# Interface substitutions in a nanobody designed against a pyridoxamine 5'-phosphate oxidase family protein

The target was an Actinomycetota protein of the pyridoxamine 5'-phosphate oxidase family: MATWRAFEEEAPELAAEVKRRFLAHETHVLATLRRDGSPRVSGSEVAFHGPDLTFGSMPDARKADDLRRDGRCAIHAHPSDGDAKIAGVAEELTDPAARAAAGAEPEGEDYAFRLELTDAVLTTVDQERQLLIVRLWRPGRGVHVTERA

The starting binder was a nanobody (VHH): QVQLVESGGGLVQPGGSLRLSCVASGFSSETFEQYAYGWFRQAPGKEREGLSRIGRGSTDSTSYSDSVKGRFTISRDNAKNTVYLQMNSLKPEDTAVYYCARSRFFSSGGLEYYYWGQGTQVTVSS

Predicted structure:
Amino acid sequence: MATWRAFEEEAPELAAEVKRRFLAHETHVLATLRRDGSPRVSGSEVAFHGPDLTFGSMPDARKADDLRRDGRCAIHAHPSDGDAKIAGVAEELTDPAARAAAGAEPEGEDYAFRLELTDAVLTTVDQERQLLIVRLWRPGRGVHVTERA
Amino acid sequence: QVQLVESGGGLVQPGGSLRLSCVASGFSSETFEQYAYGWFRQAPGKEREGLSRIGRGSTDSTSYSDSVKGRFTISRDNAKNTVYLQMNSLKPEDTAVYYCARSRFFSSGGLEYYYWGQGTQVTVSS
């Protein structure tokens, strides 16, 4: 697993393209795991602070319960120019200074998380060739490019 | 240290216009564009009222309270770390201290803000 900064250092072009898509819209799709392992999707904002990608949840939201039980999650950027998505494990930020850095009130009731990334994927279309171009990054493995019809 | 500083207030006649500015400092311009911002006001003896919000993103989604919709316009300039409130057709009831704030981004639909400006006085009188 890796920080957002590690992603930027290992795959600067891919990280920039993924970050651009997250910054282009306010709300994205977060996938979490219910108690029985079934998927849940919800809206989520994200932010980039120092080495980290961070996000949060209201205290009464089901997604917060999911993440505190099992931090495995994925975030798909708002669909637009290609499909950008990231996956990993959410780590809760409970220290007041860390919470403030992530945009939460230091002592507020809302939950704050940082994402420890396991992978990032950008899928785009090559219109001339009628192909999907899939770029996959995983920590320590660089970027793998696949073309699909 | 994050700071928000409002300016552009003053005395104006009914029907007049003012443009408020909110300059954010203490973080990079990249950080500025990651957040949504709001304008608020508070008249003496009244509760603080939310007026407008501008979201992040390339389309800069906006919303307005009914009391100012059609008269006030929120905008932002990410290169200057600045949020604006263009106020037209001003009325005496618009007299208040106006505040800029950075909204939380962890909550869908909440109007919870963490950083606040010091405020700028707007007075509308003949």

Residues are numbered sequentially along each chain, not by an antibody scheme. The site spanned target strands, loops and a helix. In the binder's CDR1, Glu30 formed a salt bridge with target Lys19, while Gln34 and Tyr35 hydrogen-bonded to the target's Phe48 backbone and His49, respectively. Arg53 and Arg56 of CDR2 met target Glu26, and Phe105 and Phe106 of CDR3 lay against target Phe55. All structures and outcomes were computed rather than measured, with each predicted complex judged at its interface.

(1) The substitution E112S in CDR3 left predicted binding essentially unchanged. Neither glutamate nor serine held a stable contact with the target, so the charge appeared dispensable. Binder Arg104 gained packing against target Met58 without evident benefit, and the starting design was retained.

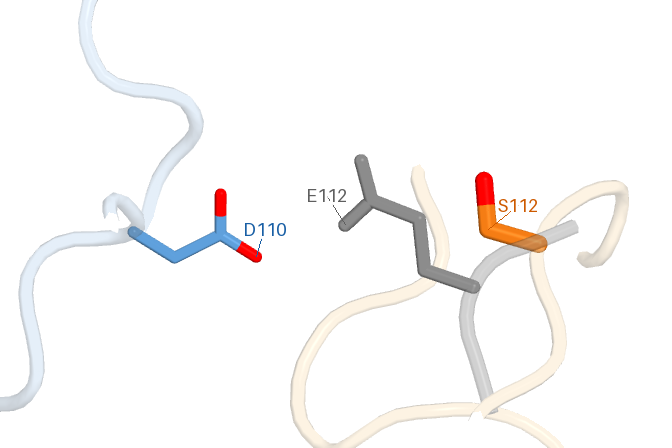
E112S beside target Asp110, with the old side chain in gray, the new one in orange and the target in blue. Each close-up shows one of several predicted models, with close polar atoms joined by dashes; only those that persist from model to model count as bonds in the text.

(2) Combining T31E in CDR1 with S107G in CDR3 improved predicted binding. Binder Thr31 had lacked a steady partner, whereas Glu31 packed against target His49 and hydrogen-bonded to it, as suits a carboxylate beside an imidazole. Binder Ser107 had rested on target Met58, but Gly107 made a backbone hydrogen bond to target Glu45, perhaps helped by glycine's conformational freedom. Either substitution could have supplied the gain, and both were carried forward.

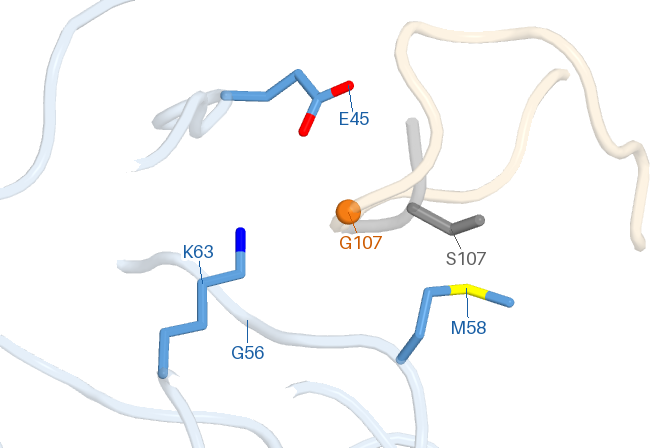
S107G with target Glu45, Gly56, Met58 and Lys63.

(3) The mutant carrying R104I and F106W in CDR3 was inferior by the score to the best design so far. Binder Arg104 had packed against target Met58, while isoleucine only grazed target Glu45. Tryptophan kept the phenylalanine's contacts with target Phe55 and Gly56, exchanged Ala104 for Ser57, and hydrogen-bonded to Asp110. Losing the arginine or accommodating the larger ring may have outweighed that new bond.

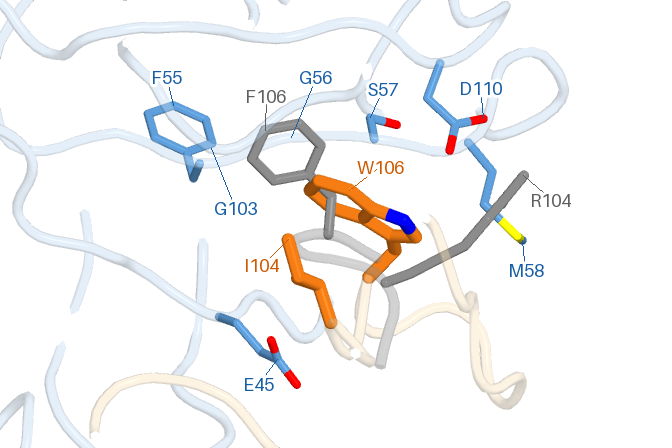
R104I and F106W with target Glu45, Phe55, Gly56, Ser57, Met58 and Asp110.

(4) With G55R in CDR2, predicted binding stayed about the same. Glycine had only brushed target Glu26, whereas arginine packed against it and formed a salt bridge. However, the hydrogen bonds from binder Glu31 to target His49 and from the binder's Arg56 backbone to Glu26 disappeared, possibly cancelling the gain. Gly55 was kept.

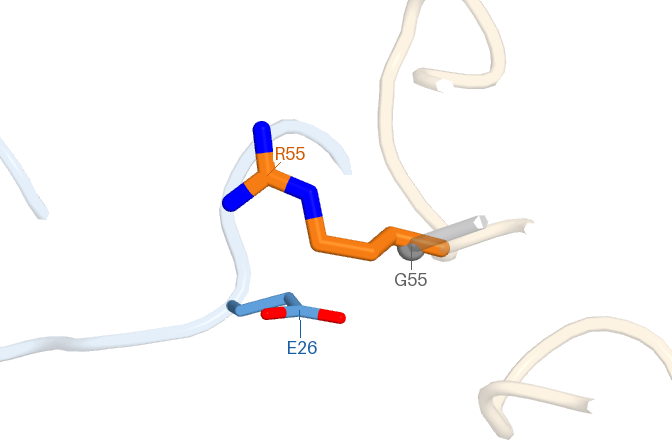
G55R beside target Glu26.

(5) F106Y alone made no appreciable difference to predicted binding and was not adopted. Phenylalanine had contacted target Phe55, Gly56 and Ala104, while tyrosine lay along Gly56, Ser57, Met58 and Asp110. Neighbouring binder Phe105 added contacts with target Gly56 and Ala112. The more polar ring seemed to trade one packing arrangement for another of similar value.

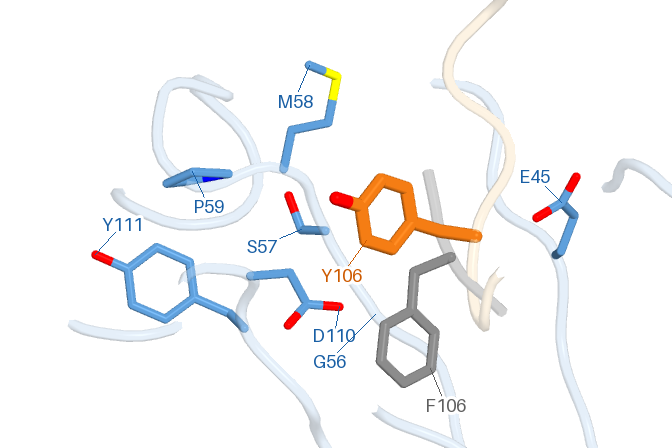
F106Y with target Gly56, Ser57, Met58 and Asp110.

(6) Pairing Y35V in CDR1 with R104M in CDR3 greatly reduced predicted binding. The complex could not be modelled reliably, so its contacts were unknown. Valine could not reproduce the hydrogen bond from binder Tyr35 to target His49, and methionine removed the charge from a residue that had lain against target Met58. Either loss may have contributed.

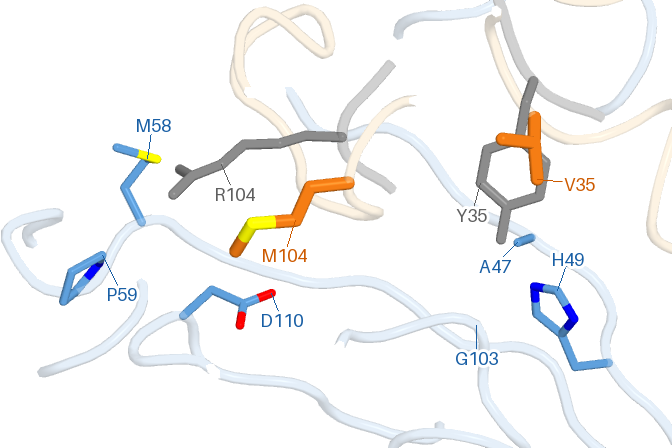
Y35V and R104M with target Ala47, His49, Met58 and Asp110.

(7) The Y35Q and F106G mutant was far inferior by the score, and its placement on the target was uncertain. It lacked both the ring that had met target His49 and the ring that had covered target Phe55 and Gly56. Glutamine can hydrogen-bond, but neither replacement offered a broad packing surface, a plausible reason for the decline.

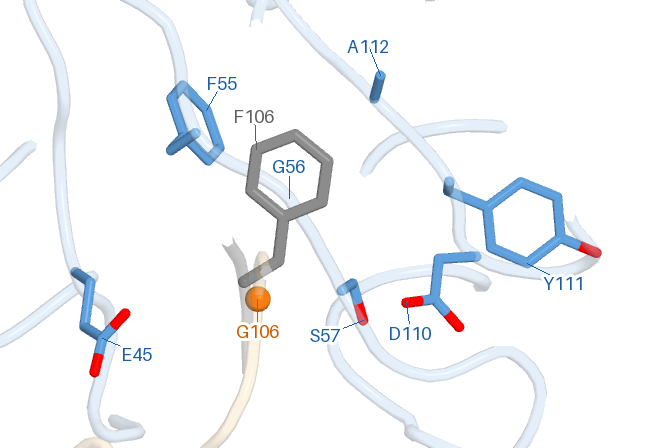
F106G with target Phe55, Gly56, Ser57 and Asp110.

(8) After E112Y and Y115F in CDR3, predicted binding was effectively unchanged. Binder Tyr112 packed against target Met58, which glutamate had scarcely reached, while Phe115 lost tyrosine's marginal contacts with target Ala104 and Glu105. These peripheral contacts appeared to matter little, and neither substitution was kept.

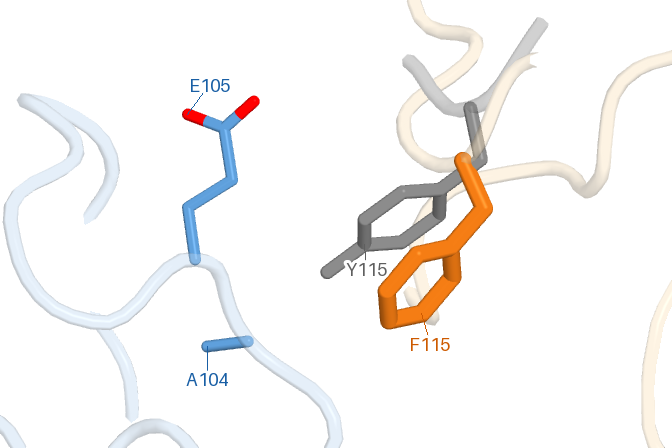
Y115F with target Ala104 and Glu105.

(9) The single CDR2 substitution R56Q reduced predicted binding. Arginine had hydrogen-bonded to the target backbone at Phe22, His25 and Val46. Glutamine preserved the His25 bond and the contacts with target Glu26 but lost Phe22 and Val46, and binder Glu31 lost its bond to target His49. Arginine's length and multiple donors probably let it bridge carbonyls that a shorter amide could not.

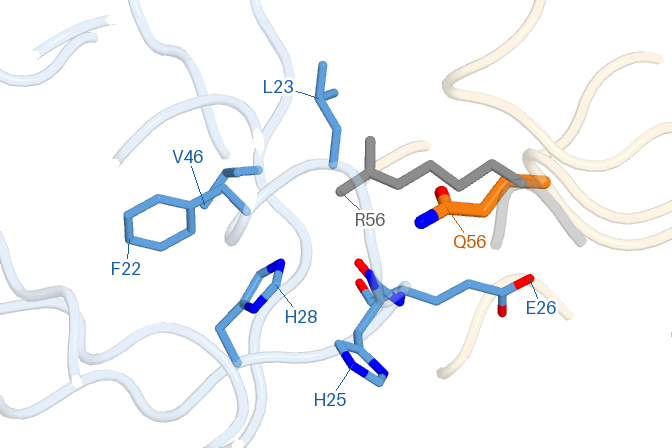
R56Q with target Phe22, His25, Glu26 and Val46.

(10) Y35H together with G109S in CDR3 sharply reduced predicted binding. No dependable binding geometry emerged. Previously, binder Tyr35 had engaged target His49, and the Gly109 backbone had bonded to target Glu45. Histidine may have lacked tyrosine's reach, or serine may have hindered the loop's approach to Glu45.

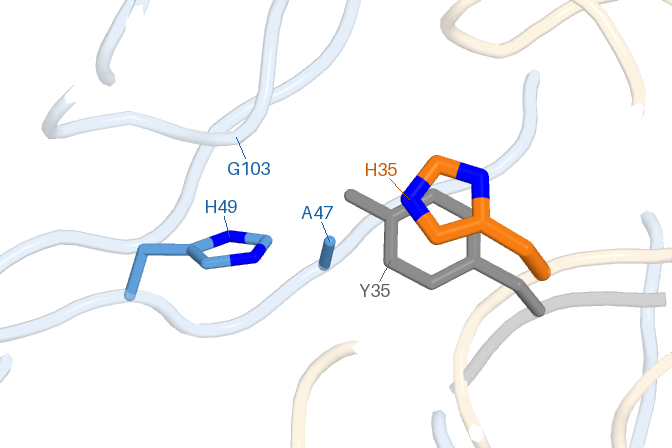
Y35H with target Ala47, His49 and Gly103.

(11) A mutant bearing G109A and Y114D, both in CDR3, proved markedly inferior by the score and could not be positioned with confidence. Alanine added a methyl group where the binder backbone had met target Glu45. Aspartate replaced a ring that had rested on target Glu105, potentially bringing like charges together. Loop strain and repulsion were both possible causes.

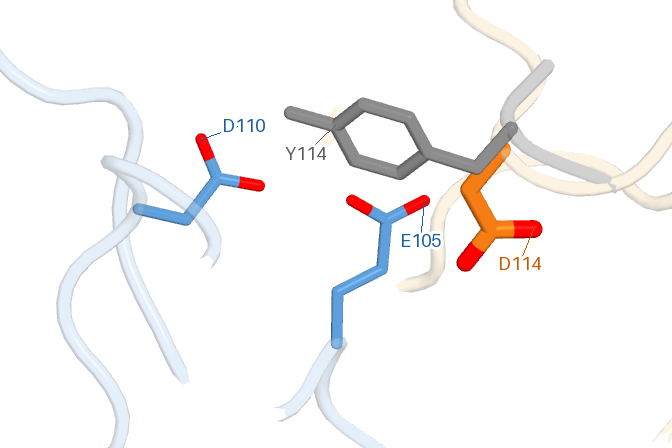
Y114D, overlaid on the earlier design's pose, with target Glu105 and Asp110.

(12) With Y35T and G107L, predicted binding was strongly reduced, and the modelled complex was unreliable. Threonine removed the ring facing target His49, and leucine put bulk where the Gly107 backbone had bonded to target Glu45. Every mutant lacking binder Tyr35 had fared badly, suggesting that it mattered, although each also carried another substitution.

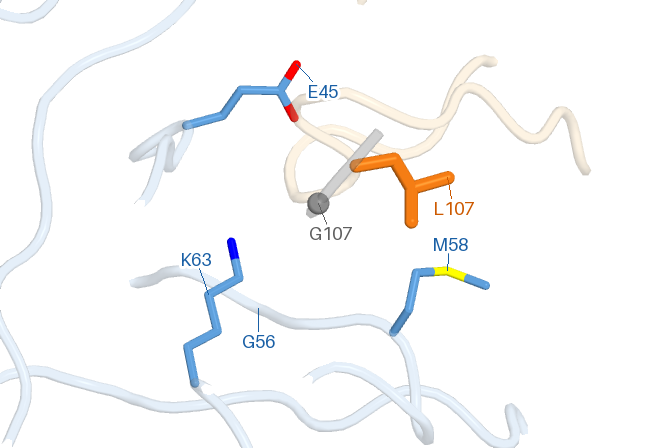
G107L with target Glu45, Gly56, Met58 and Lys63.

(13) The CDR3 pair F106V and Y115N improved predicted binding and gave the new best design so far. The binder shifted, with Val106 lying against target Met58 instead of Phe55, Gly56 and Ala104, while Asn115 remained marginal beside target Glu105. Binder Arg56 gained packing with target Leu23, Ser58 bonded to that residue's backbone, and Phe105 reached target Glu26. Backbone bonds from binder Arg56 to Glu26 and from Gly107 to target Glu45 were lost. The compact valine may have allowed this reseating, but its effect was not separated from that of Asn115.

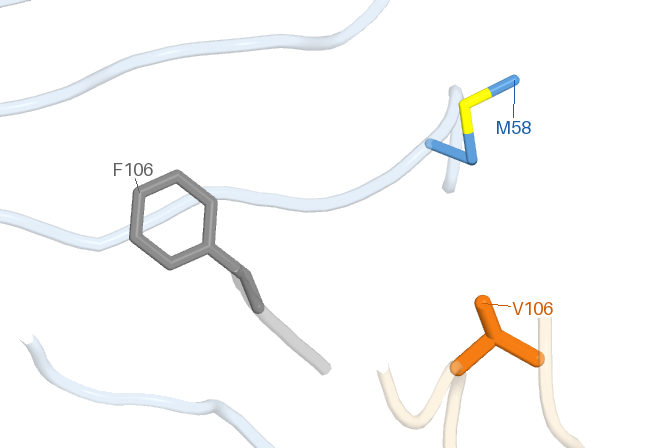
F106V beside target Met58, with the earlier binder overlaid on the mutant's pose.

(14) Adding Y114G greatly improved predicted binding, and it was carried forward. In the shifted complex, tyrosine and glycine alike only skimmed target Glu105, so local contacts did not explain the gain. Elsewhere, binder Arg56 recovered its backbone bond to target Glu26. Binder Phe105 moved from target Glu26 and Thr27 onto the more hydrophobic Val46 and Ala47, giving up a backbone bond to Glu45. Glycine may therefore have acted indirectly, by letting CDR3 settle differently.

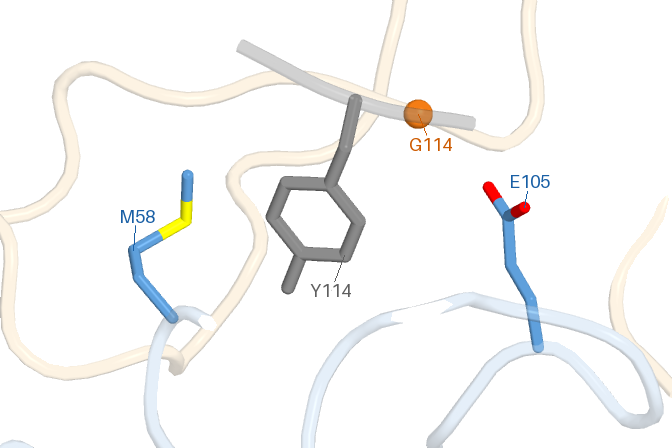
Y114G with target Met58 and Glu105.

(15) The F105G mutant was far inferior by the score to the best design so far and had no trustworthy bound arrangement. Binder Phe105 had packed against target Glu45, Val46 and Ala47 while pairing its backbone with target Gly56. Glycine could in principle keep that backbone bond, so the loss suggested that the ring anchored CDR3 and helped hold its shape.

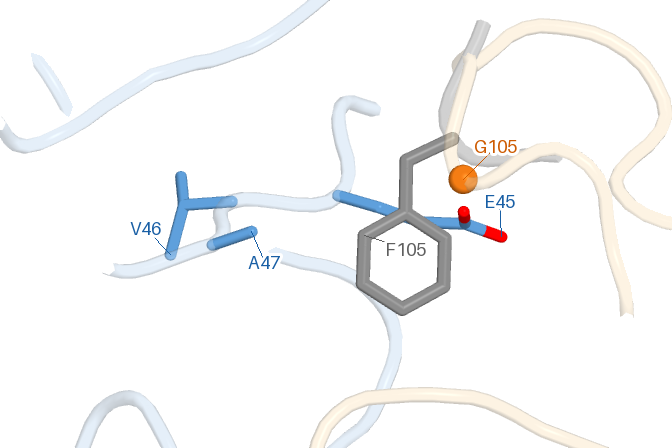
F105G with target Glu45, Val46 and Ala47.

(16) E31S in CDR1 combined with T59V in CDR2 reduced predicted binding substantially. Serine lost glutamate's hydrogen bond and packing with target His49, and valine lost threonine's faint contacts with target Leu23 through Glu26. Binder Gln1 and Phe27 also left target Pro106 and His49, respectively, and the salt bridge from binder Glu30 to target Lys19 broke. This suggested a loosening around CDR1, although a contribution from T59V could not be excluded.

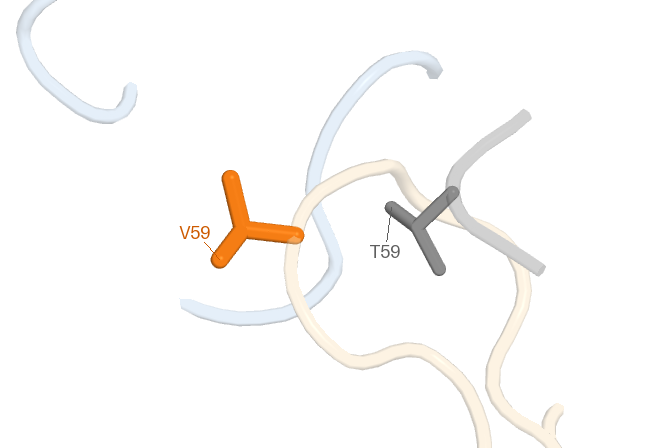
T59V, with the earlier binder overlaid on the mutant's pose and no target residue near enough to draw.

The best design overall was mutant 14, which carried T31E, F106V, S107G, Y114G and Y115N. It was far superior by the score to the starting design, and its interface was predicted with confidence.

Its sequence was: QVQLVESGGGLVQPGGSLRLSCVASGFSSEEFEQYAYGWFRQAPGKEREGLSRIGRGSTDSTSYSDSVKGRFTISRDNAKNTVYLQMNSLKPEDTAVYYCARSRFVGSGGLEYGNWGQGTQVTVSS

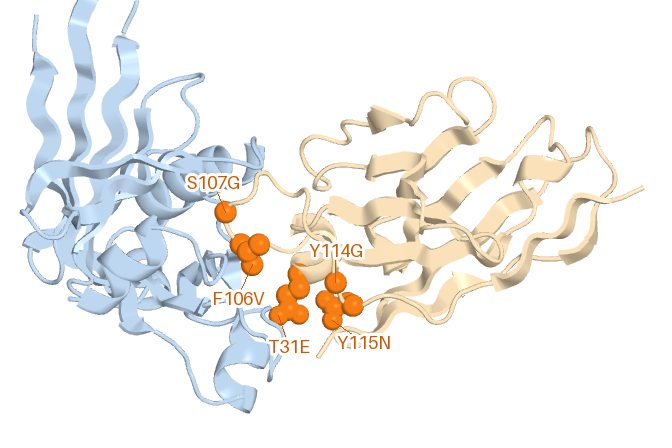
The whole final complex, with the target in pale blue, the binder in pale orange and the side chains that differ from the start as orange spheres.

Taken together, the predictions favored a binder that engaged the target through all three CDRs. In CDR1, they favored glutamate at 31 and tyrosine at 35 around target His49, supported by Phe27, Glu30 and Gln34, which were never varied. In CDR2, they favored arginine at 56 to bridge the target backbone. Binder Arg53 already paired with target Glu26, and another arginine at 55 brought no net gain.

In CDR3, the predictions favored phenylalanine at 105 against target Val46 and Ala47, and glycine at 114. The best combination also placed a compact valine at 106 against target Met58, arginine at 104 in a salt bridge with target Asp110, and glycines at 107, 109 and 110 whose backbones bonded to target Glu45. The clearest things to avoid were removing the binder's Phe105 ring and shortening Arg56. Replacing Glu31, Tyr35 or Arg104, or adding side chains at 107 and 109, was also disfavored, though only on the evidence of paired substitutions.